# Side-chain substitutions in a nanobody against a Spo0A-family protein

The target was a protein from Erysipelotrichales containing the C-terminal domain of sporulation initiation factor Spo0A; the sequence used may represent a single domain. The site combined a helical surface, partly hydrophobic and partly polar, with a neighbouring loop.

Target sequence: MYYSCRRNNFMNENANINEDISALLDTLEIPHHTGYSYLHTALLIAHDQPRLLAACMENFYAAIAEQYKTSIYHVEEELKHTLTAMFLAGNFKKQQLILHTLHYKQPSLRDFVKMSLNYIQIKSRE

Starting nanobody (VHH): QVKLQQSGGGLVQPGGSLRLSCAASESIFRPIGRGWYRQAPGNQRELVATITSDGYLYYADSVKGRFTISRDNAKNTVYLQMNNLEPGDTAVYYCNLLLETWSGERVRYWGQGTQVTVSS

Here is the predicted structure of the unmutated complex.
């Protein structure tokens, strides 16, 4: 029983994580600029290495910065800027559904990533 | 209900500076963000600069390094300092207030608009 329950169902749940991330970011109406790429990469890293998200955020930014050959400061600034644009000008009902934004506060990057991956995981089981 | 009064536009030469102001008529319950949009003829209204209630800043790429948003909460006023103005900055500028109602809906209020014209 345990062996057969673990097989293809778990593999199929996340078979195309890249497509699921892109679909989520497009649903939130995040424009296809540098911040989109950084958010996409952030969600991939957190999916593959969730302990980085729980630790110091600087190490998380450093992983993105290394991939894109840029500074940690630039990554952090661009991610914050992109989240602020989404929060102020994006689709509010989709934000409430996906990110549970019930108040006047902008989500942190950590919360954005956690909620987004949780949503993708829940949706993949339908 | 909340009224937004703008001031500070006008005509300026390229490279010049202007400061826009936007005062709210009363203290704001549950503000989400305040800022500035602009609209040139034939274009859609675009986001220029905002500041959230938590102090996060946004600037459109076209104005980064030239424009600075700030606020004075005691005066219920938001400001836009515009430096090194270019002809492409010519537009009607609208201040914007985004707040959350008691029912959890988001509502936008707009100022009356002020013309900024940058011409040689």
């Amino acid at each position: 029983m345990y062996y057969s329950c673990r097989r293809n169902n778990f593999m199929n749940e996340n078979a195309n994580i890249n497509e699921d991330i892109s679909a989520l970011l497009d649903t939130l109406e995040i424009p296809h600029h540098t911040g989109y790429s950084y958010l996409h990469t952030a969600l991939l890293i957190a999916h593959d290495q969730p302990r980085l998200l729980a630790a110091c955020m600087e190490n998380f930014y450093a992983a993105i910065a290394e991939q894109y050959k840029t500074s940690i400061y630039h990554v952090e600034e661009e991610l914050k800027h992109t989240l602020t644009a989404m929060f102020l000008a994006g689709n509010f009902k989709k934000q409430q559904l996906i990110l549970h934004t019930l108040h006047y506060k902008q989500p942190s990057l950590r919360d954005f990533v956690k909620m987004s991956l949780n949503y993708i995981q829940i949706k993949s089981r339908e | 209900q909340v009224k937004l009064q703008q001031s500070g536009g006008g005509l300026v030469q390229p490279g010049g500076s202007l400061r826009l102001s936007c005062a709210a008529s009363e203290s704001i319950f549950r503000p989400i963000g305040r800022g500035w949009y602009r609209q040139a003829p034939g274009n859609q209204r675009e986001l220029v600069a905002t500041i959230t209630s938590d102090g996060y800043l946004y600037y459109a790429d076209s104005v980064k390094g030239r424009f600075t948003i700030s606020r004075d909460n005691a005066k219920n006023t938001v400001y836009l300092q515009m430096n090194n103005l270019e002809p492409g900055d010519t537009a009607v500028y609208y201040c914007n207030l985004l707040l959350e109602t008691w029912s959890g809906e988001r509502v936008r209020y707009w100022g009356q608009g002020t013309q900024v014209t940058v011409s040689s």

Residues are numbered sequentially along each chain, without an antibody numbering scheme. The helical surface included the target's Thr84, Phe87 and Leu88, and the loop included its His103 through Gln106. All structures and outcomes below were predicted by modelling and, however plausible, remain untested. Each step altered the nanobody and was compared with the best design so far.

## Step 1. S53Y and G104L

With S53Y in CDR2 and G104L in CDR3, the design ranked better. Ser53 had only grazed the target's Tyr104, whereas the larger Tyr53 packed against it. The nanobody's residue 104 stayed peripheral, trading a faint contact with target Gln96 for faint ones with Phe92 and Lys93. Its Glu100 lost a hydrogen bond, and its Arg106 some packing. Aromatic packing may explain the gain, but neither substitution was tested alone. Both were carried forward.

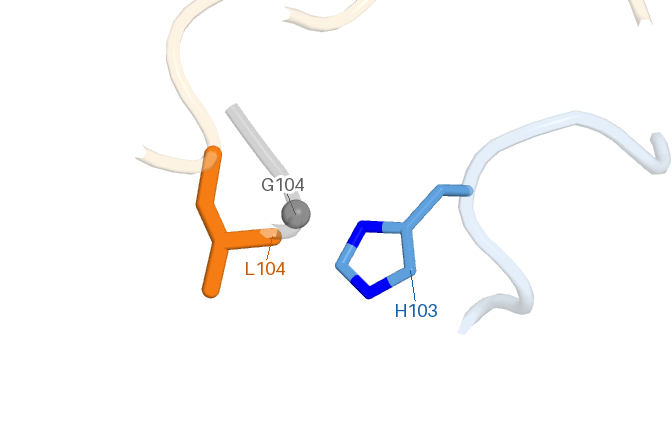
G104L near target His103, with the old side chain in gray, the new one in orange and target residues in blue. Throughout, dashed lines are the polar contacts of just the one model drawn; the discussion ignores those that don't recur across predictions.

## Step 2. R106K

R106K, in CDR3, ranked far worse and was discarded. Arg106 had donated a hydrogen bond to the backbone of target Phe87 and packed against Phe92; the lysine variant could not be placed reliably. Since lysine is also positive, arginine's reach and flat guanidinium group probably mattered beyond charge alone.

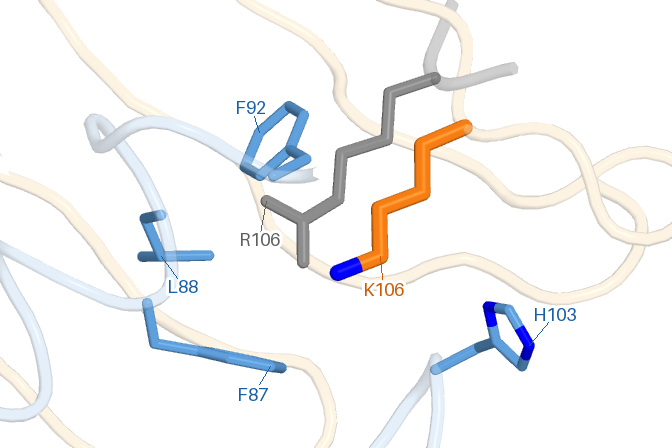
R106K beside target Phe87, Leu88, Phe92 and His103.

## Step 3. R106L

R106L underperformed severely in silico and was dropped. Leucine could in principle pack against target Phe92, but its side chain cannot donate the hydrogen bond to Phe87. No dependable binding mode emerged.

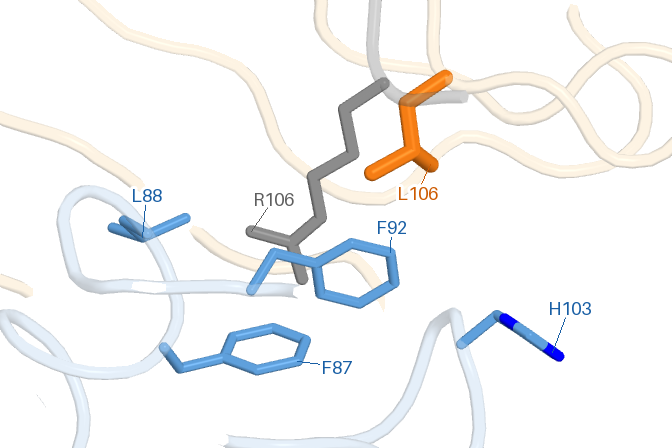
R106L, overlaid on the earlier design's pose, with target Phe87, Leu88, Phe92 and His103.

## Step 4. Y56S and R106L

Combining Y56S in CDR2 with R106L also ranked far worse, and neither was kept. The pair removed both the ring that had rested on target Gln106 and the arginine, leaving the complex poorly defined. Because R106L alone had been so damaging, the serine's effect could not be judged.

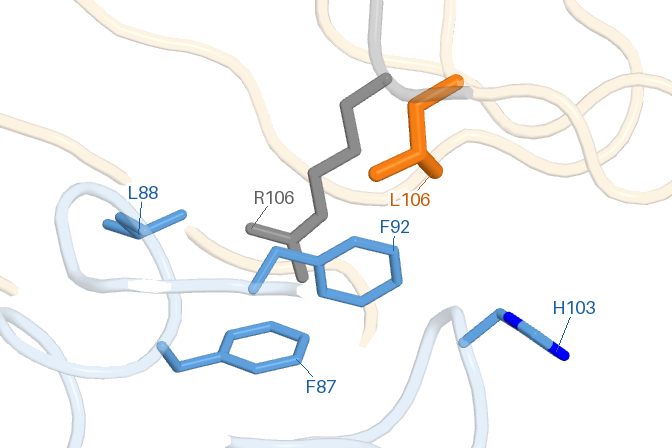
R106L from the double variant, overlaid on the earlier pose, with target Phe87, Leu88, Phe92 and His103.

## Step 5. Y56D

Y56D was predicted to diminish binding, so Tyr56 stayed. Its ring had packed against target Gln106, while the aspartate variant had no trustworthy placement. A short, charged side chain may have covered this surface poorly, although no new contacts were available to support that reading.

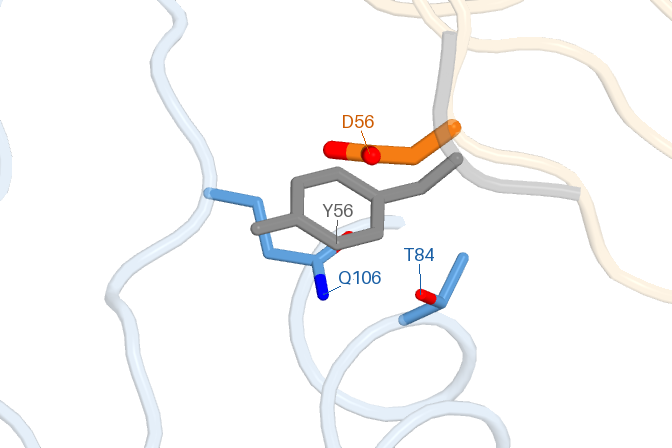
Y56D near target Thr84 and Gln106.

## Step 6. T52M

The modelled interface improved greatly with T52M in CDR2, which entered the best design so far. Thr52 had packed against target Phe87 and Leu88; Met52 retained both and reached Thr84. Its longer, flexible, nonpolar side chain probably filled this hydrophobic patch more completely.

Nearby, framework Tyr37 gained a hydrogen bond to the backbone of target Leu88, framework Leu47 packed against the same residue, and the nanobody's Tyr53 met target Lys105. Its Arg30, Tyr56 and Lys64 left target Tyr104, Gln106 and His81, respectively, suggesting that those contacts were dispensable.

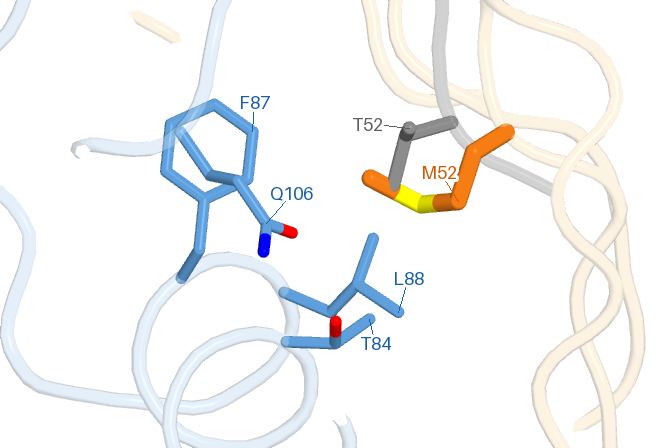
T52M among target Thr84, Phe87, Leu88 and Gln106.

## Step 7. Y58F and L104I

Y58F in CDR2, together with L104I in CDR3, left the ranking essentially unchanged, and neither was adopted. Phe58 reproduced the tyrosine's packing against target His81, Thr84, Ala85 and Leu88. Leu104 had by then settled against target His103, whereas Ile104 made no persistent contact, apparently at little cost.

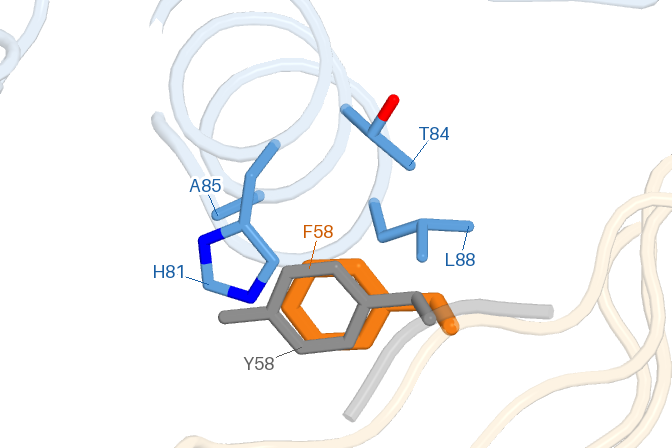
Y58F beside target His81, Thr84, Ala85 and Leu88.

## Step 8. E100P

E100P, in CDR3, was predicted to boost binding and was carried forward. Glu100 had packed against target His103; Pro100 touched both His103 and Tyr104. The nanobody's Thr101 gained a backbone hydrogen bond to target His103, and its Asp54 a salt bridge to target Lys80, although its Arg106 lost packing on target Phe87 and a hydrogen bond to Gln95. Proline restricts the backbone and offers a nonpolar ring, so it may have steadied CDR3 against the target's aromatic loop residues.

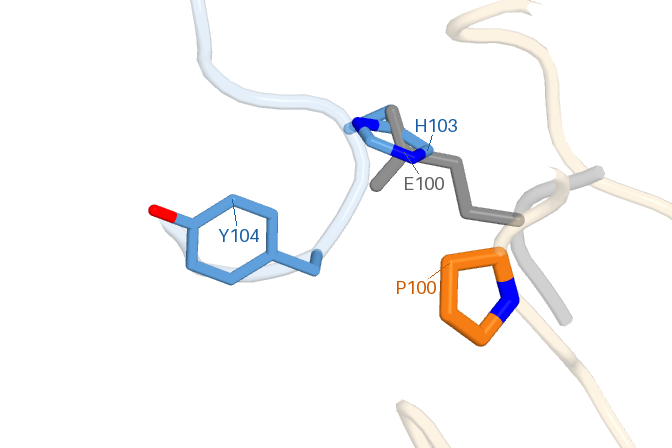
E100P beside target His103 and Tyr104.

## Step 9. D54E

The CDR2 substitution D54E ranked worse and was set aside. Glu54 kept the negative charge but not the salt bridge to target Lys80, suggesting that the extra methylene misplaced the carboxylate. The neighbouring Tyr53 also lost its packing on target Lys105 and its hydrogen bond to the Gln106 backbone. Renewed contact between the nanobody's Tyr58 and target Leu88 did not compensate.

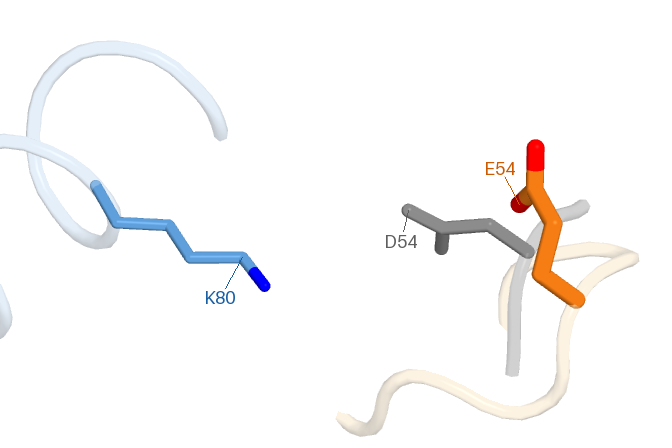
D54E near target Lys80.

## Step 10. I32Q and L98M

With I32Q in CDR1 and L98M in CDR3, the modelled interface deteriorated sharply, and both were rejected. Ile32 had packed against target Phe87 and Tyr104, which the polar Gln32 merely brushed. Leu98 had grazed target Leu88, whereas Met98 packed against Phe87. The nanobody's Arg106 recovered contacts, but its Tyr53 and Pro100 lost contacts with the target loop. Removing a hydrophobic partner for the aromatic rings was a plausible cause, though the substitutions were never separated.

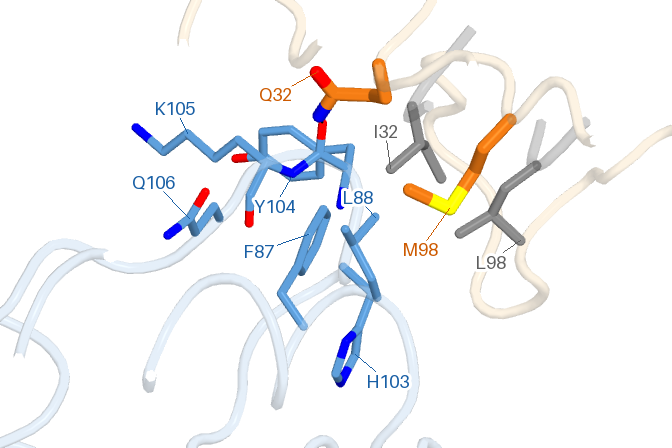
I32Q and L98M with target Phe87, Leu88 and His103 through Gln106.

## Step 11. R106L

R106L, applied to the best design so far, again ranked far worse and was not kept. Arg106 had hydrogen-bonded to the backbone of target Phe87 while packing against Phe92 and His103. Leu106 packed against target Phe92 and Tyr104 but could not form that bond, and the nanobody's Tyr53 lost its bond to target Gln106. Nonpolar contact alone seemed insufficient.

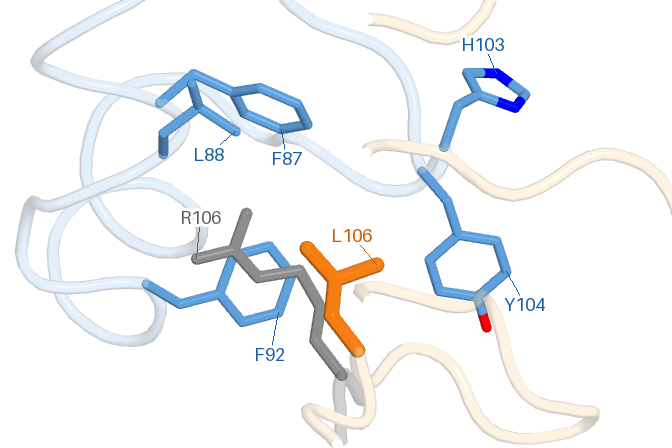
R106L among target Phe87, Leu88, Phe92, His103 and Tyr104.

## Step 12. L104N

L104N made no appreciable difference in silico, and leucine was retained. Like Leu104, Asn104 had a backbone hydrogen bond with target Gln96. It also packed against and hydrogen-bonded to target His103, while the nanobody's Pro100 slipped off target Tyr104. These changes may have offset one another.

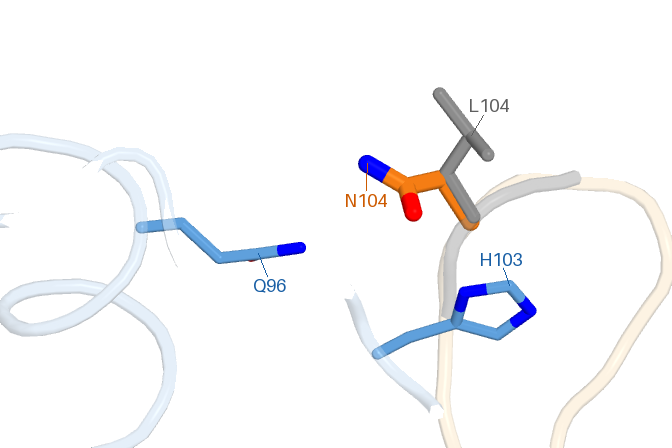
L104N near target Gln96 and His103.

## Step 13. L104T

The ranking also held level with L104T, which was not adopted. The backbone hydrogen bond with target Gln96 persisted, and the nanobody's Ser103 gained one with target His103. The similar results for leucine, isoleucine, asparagine and threonine suggested that the side chain at position 104 mattered little.

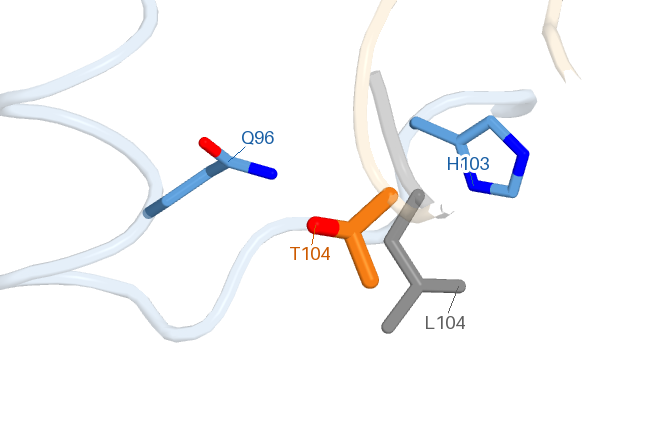
L104T near target Gln96 and His103.

## Step 14. R106T

R106T was predicted to diminish binding greatly, and arginine remained. Thr106 still touched target Phe92 but lost the packing on His103 and the hydrogen bond to Phe87. Its hydroxyl can donate a hydrogen bond, but the side chain was probably too short to reach.

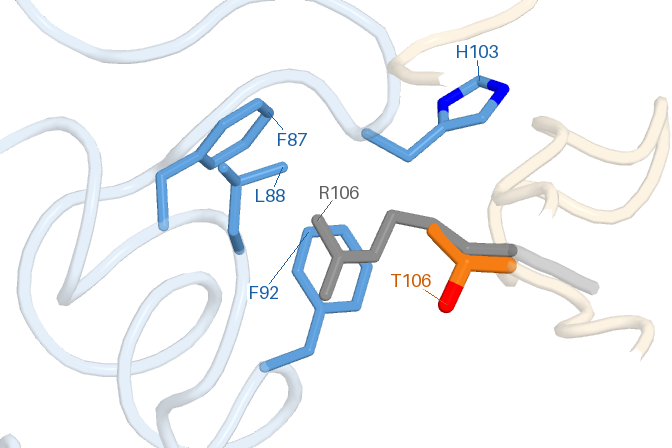
R106T beside target Phe87, Leu88, Phe92 and His103.

## Step 15. Y58F

On its own, Y58F ranked about the same, leaving the best design so far unchanged. Both rings packed against target His81, Thr84 and Ala85. As in step 7, the tyrosine hydroxyl appeared unnecessary.

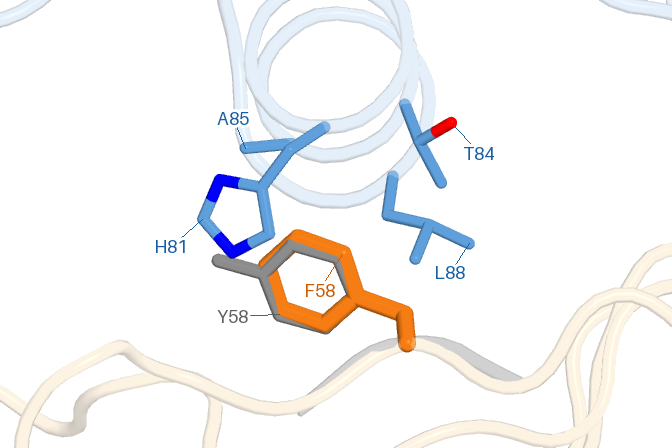
Y58F beside target His81, Thr84, Ala85 and Leu88.

## Step 16. Y58N

Y58N underperformed by a wide margin and was discarded. Asn58 made no lasting contact where tyrosine had covered target His81, Thr84 and Ala85. The nanobody shifted, its Tyr37 losing the hydrogen bond to target Leu88 and its Leu47 leaving Leu88 and Ala89. Given that phenylalanine was tolerated, the broad ring probably helped seat the nanobody on the helix.

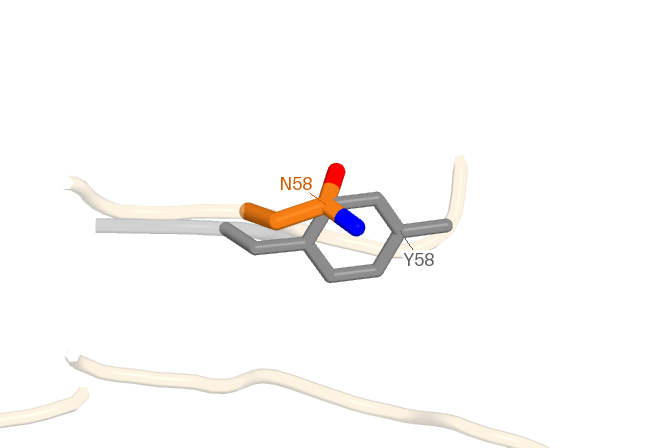
Y58N, with the old binder overlaid on the new pose and no target residue near enough to draw.

## Step 17. R106Y

The design carrying R106Y ranked far worse and was dropped. No reliable arrangement replaced the arginine's contacts with target Phe87, Phe92 and His103. Despite its size and hydroxyl, the rigid tyrosine presumably could not match arginine's hydrogen-bonding geometry.

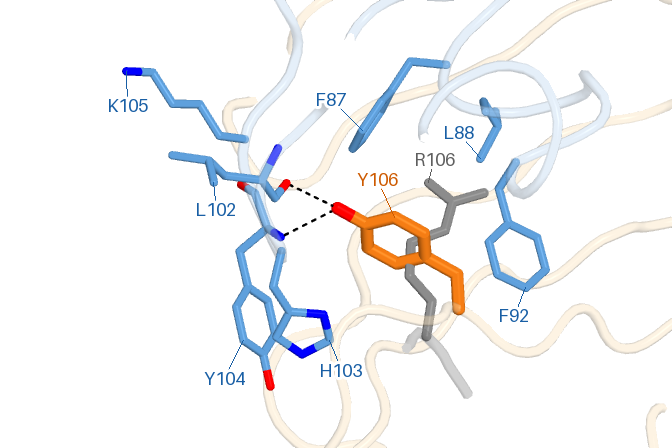
R106Y with target Phe87, Leu88, Phe92 and Leu102 through Lys105.

## Step 18. R108G

R108G, in CDR3, was predicted to diminish binding severely and was rejected. Arg108 had hydrogen-bonded to the backbone of target Leu88, and without it the nanobody's position became uncertain. Glycine both removes that donor and loosens the loop, so either effect could have contributed.

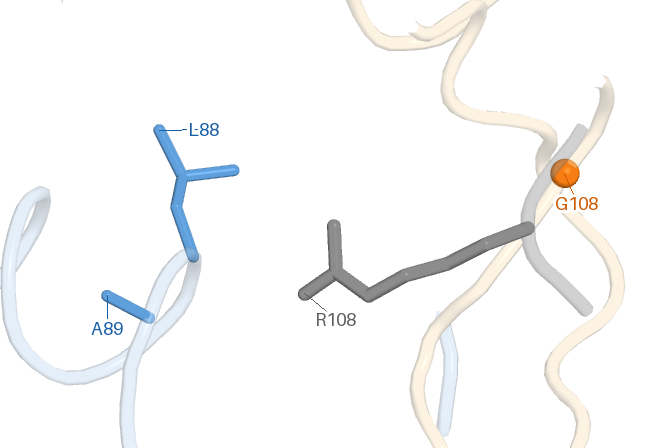
R108G near target Leu88 and Ala89.

## The resulting design and the target's preferences

The best design overall came from step 8 and carried T52M, S53Y, E100P and G104L. It ranked far better than the starting nanobody, and its interface was predicted with confidence.

Final sequence: QVKLQQSGGGLVQPGGSLRLSCAASESIFRPIGRGWYRQAPGNQRELVATIMYDGYLYYADSVKGRFTISRDNAKNTVYLQMNNLEPGDTAVYYCNLLLPTWSLERVRYWGQGTQVTVSS

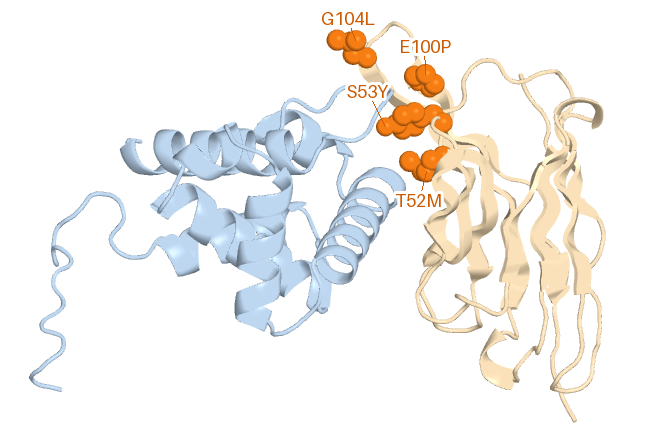
The whole final complex, with the target in pale blue, the nanobody in pale orange and side chains differing from the start as orange spheres.

The predictions favored nonpolar cover over the target's Thr84, Phe87 and Leu88, notably from methionine at nanobody position 52, with Ile32 and framework Leu47 alongside. They also favored an aromatic ring at nanobody position 58, either tyrosine or phenylalanine, against target His81, Thr84 and Ala85. At the target loop, proline at nanobody position 100 was preferred to glutamate; Tyr53 also engaged this loop, though its separate contribution was not established.

The favored polar contacts were specific. The nanobody's Arg106 and Arg108 reached the backbone of target Phe87 and Leu88, respectively, and its Asp54 paired with target Lys80. Nanobody position 104, by contrast, accepted both polar and nonpolar side chains.

The predictions argued against every tested replacement of the nanobody's Arg106, even lysine, and against glycine at 108, asparagine at 58, aspartate at 56, glutamate at 54, and the pairing of Gln32 with Met98.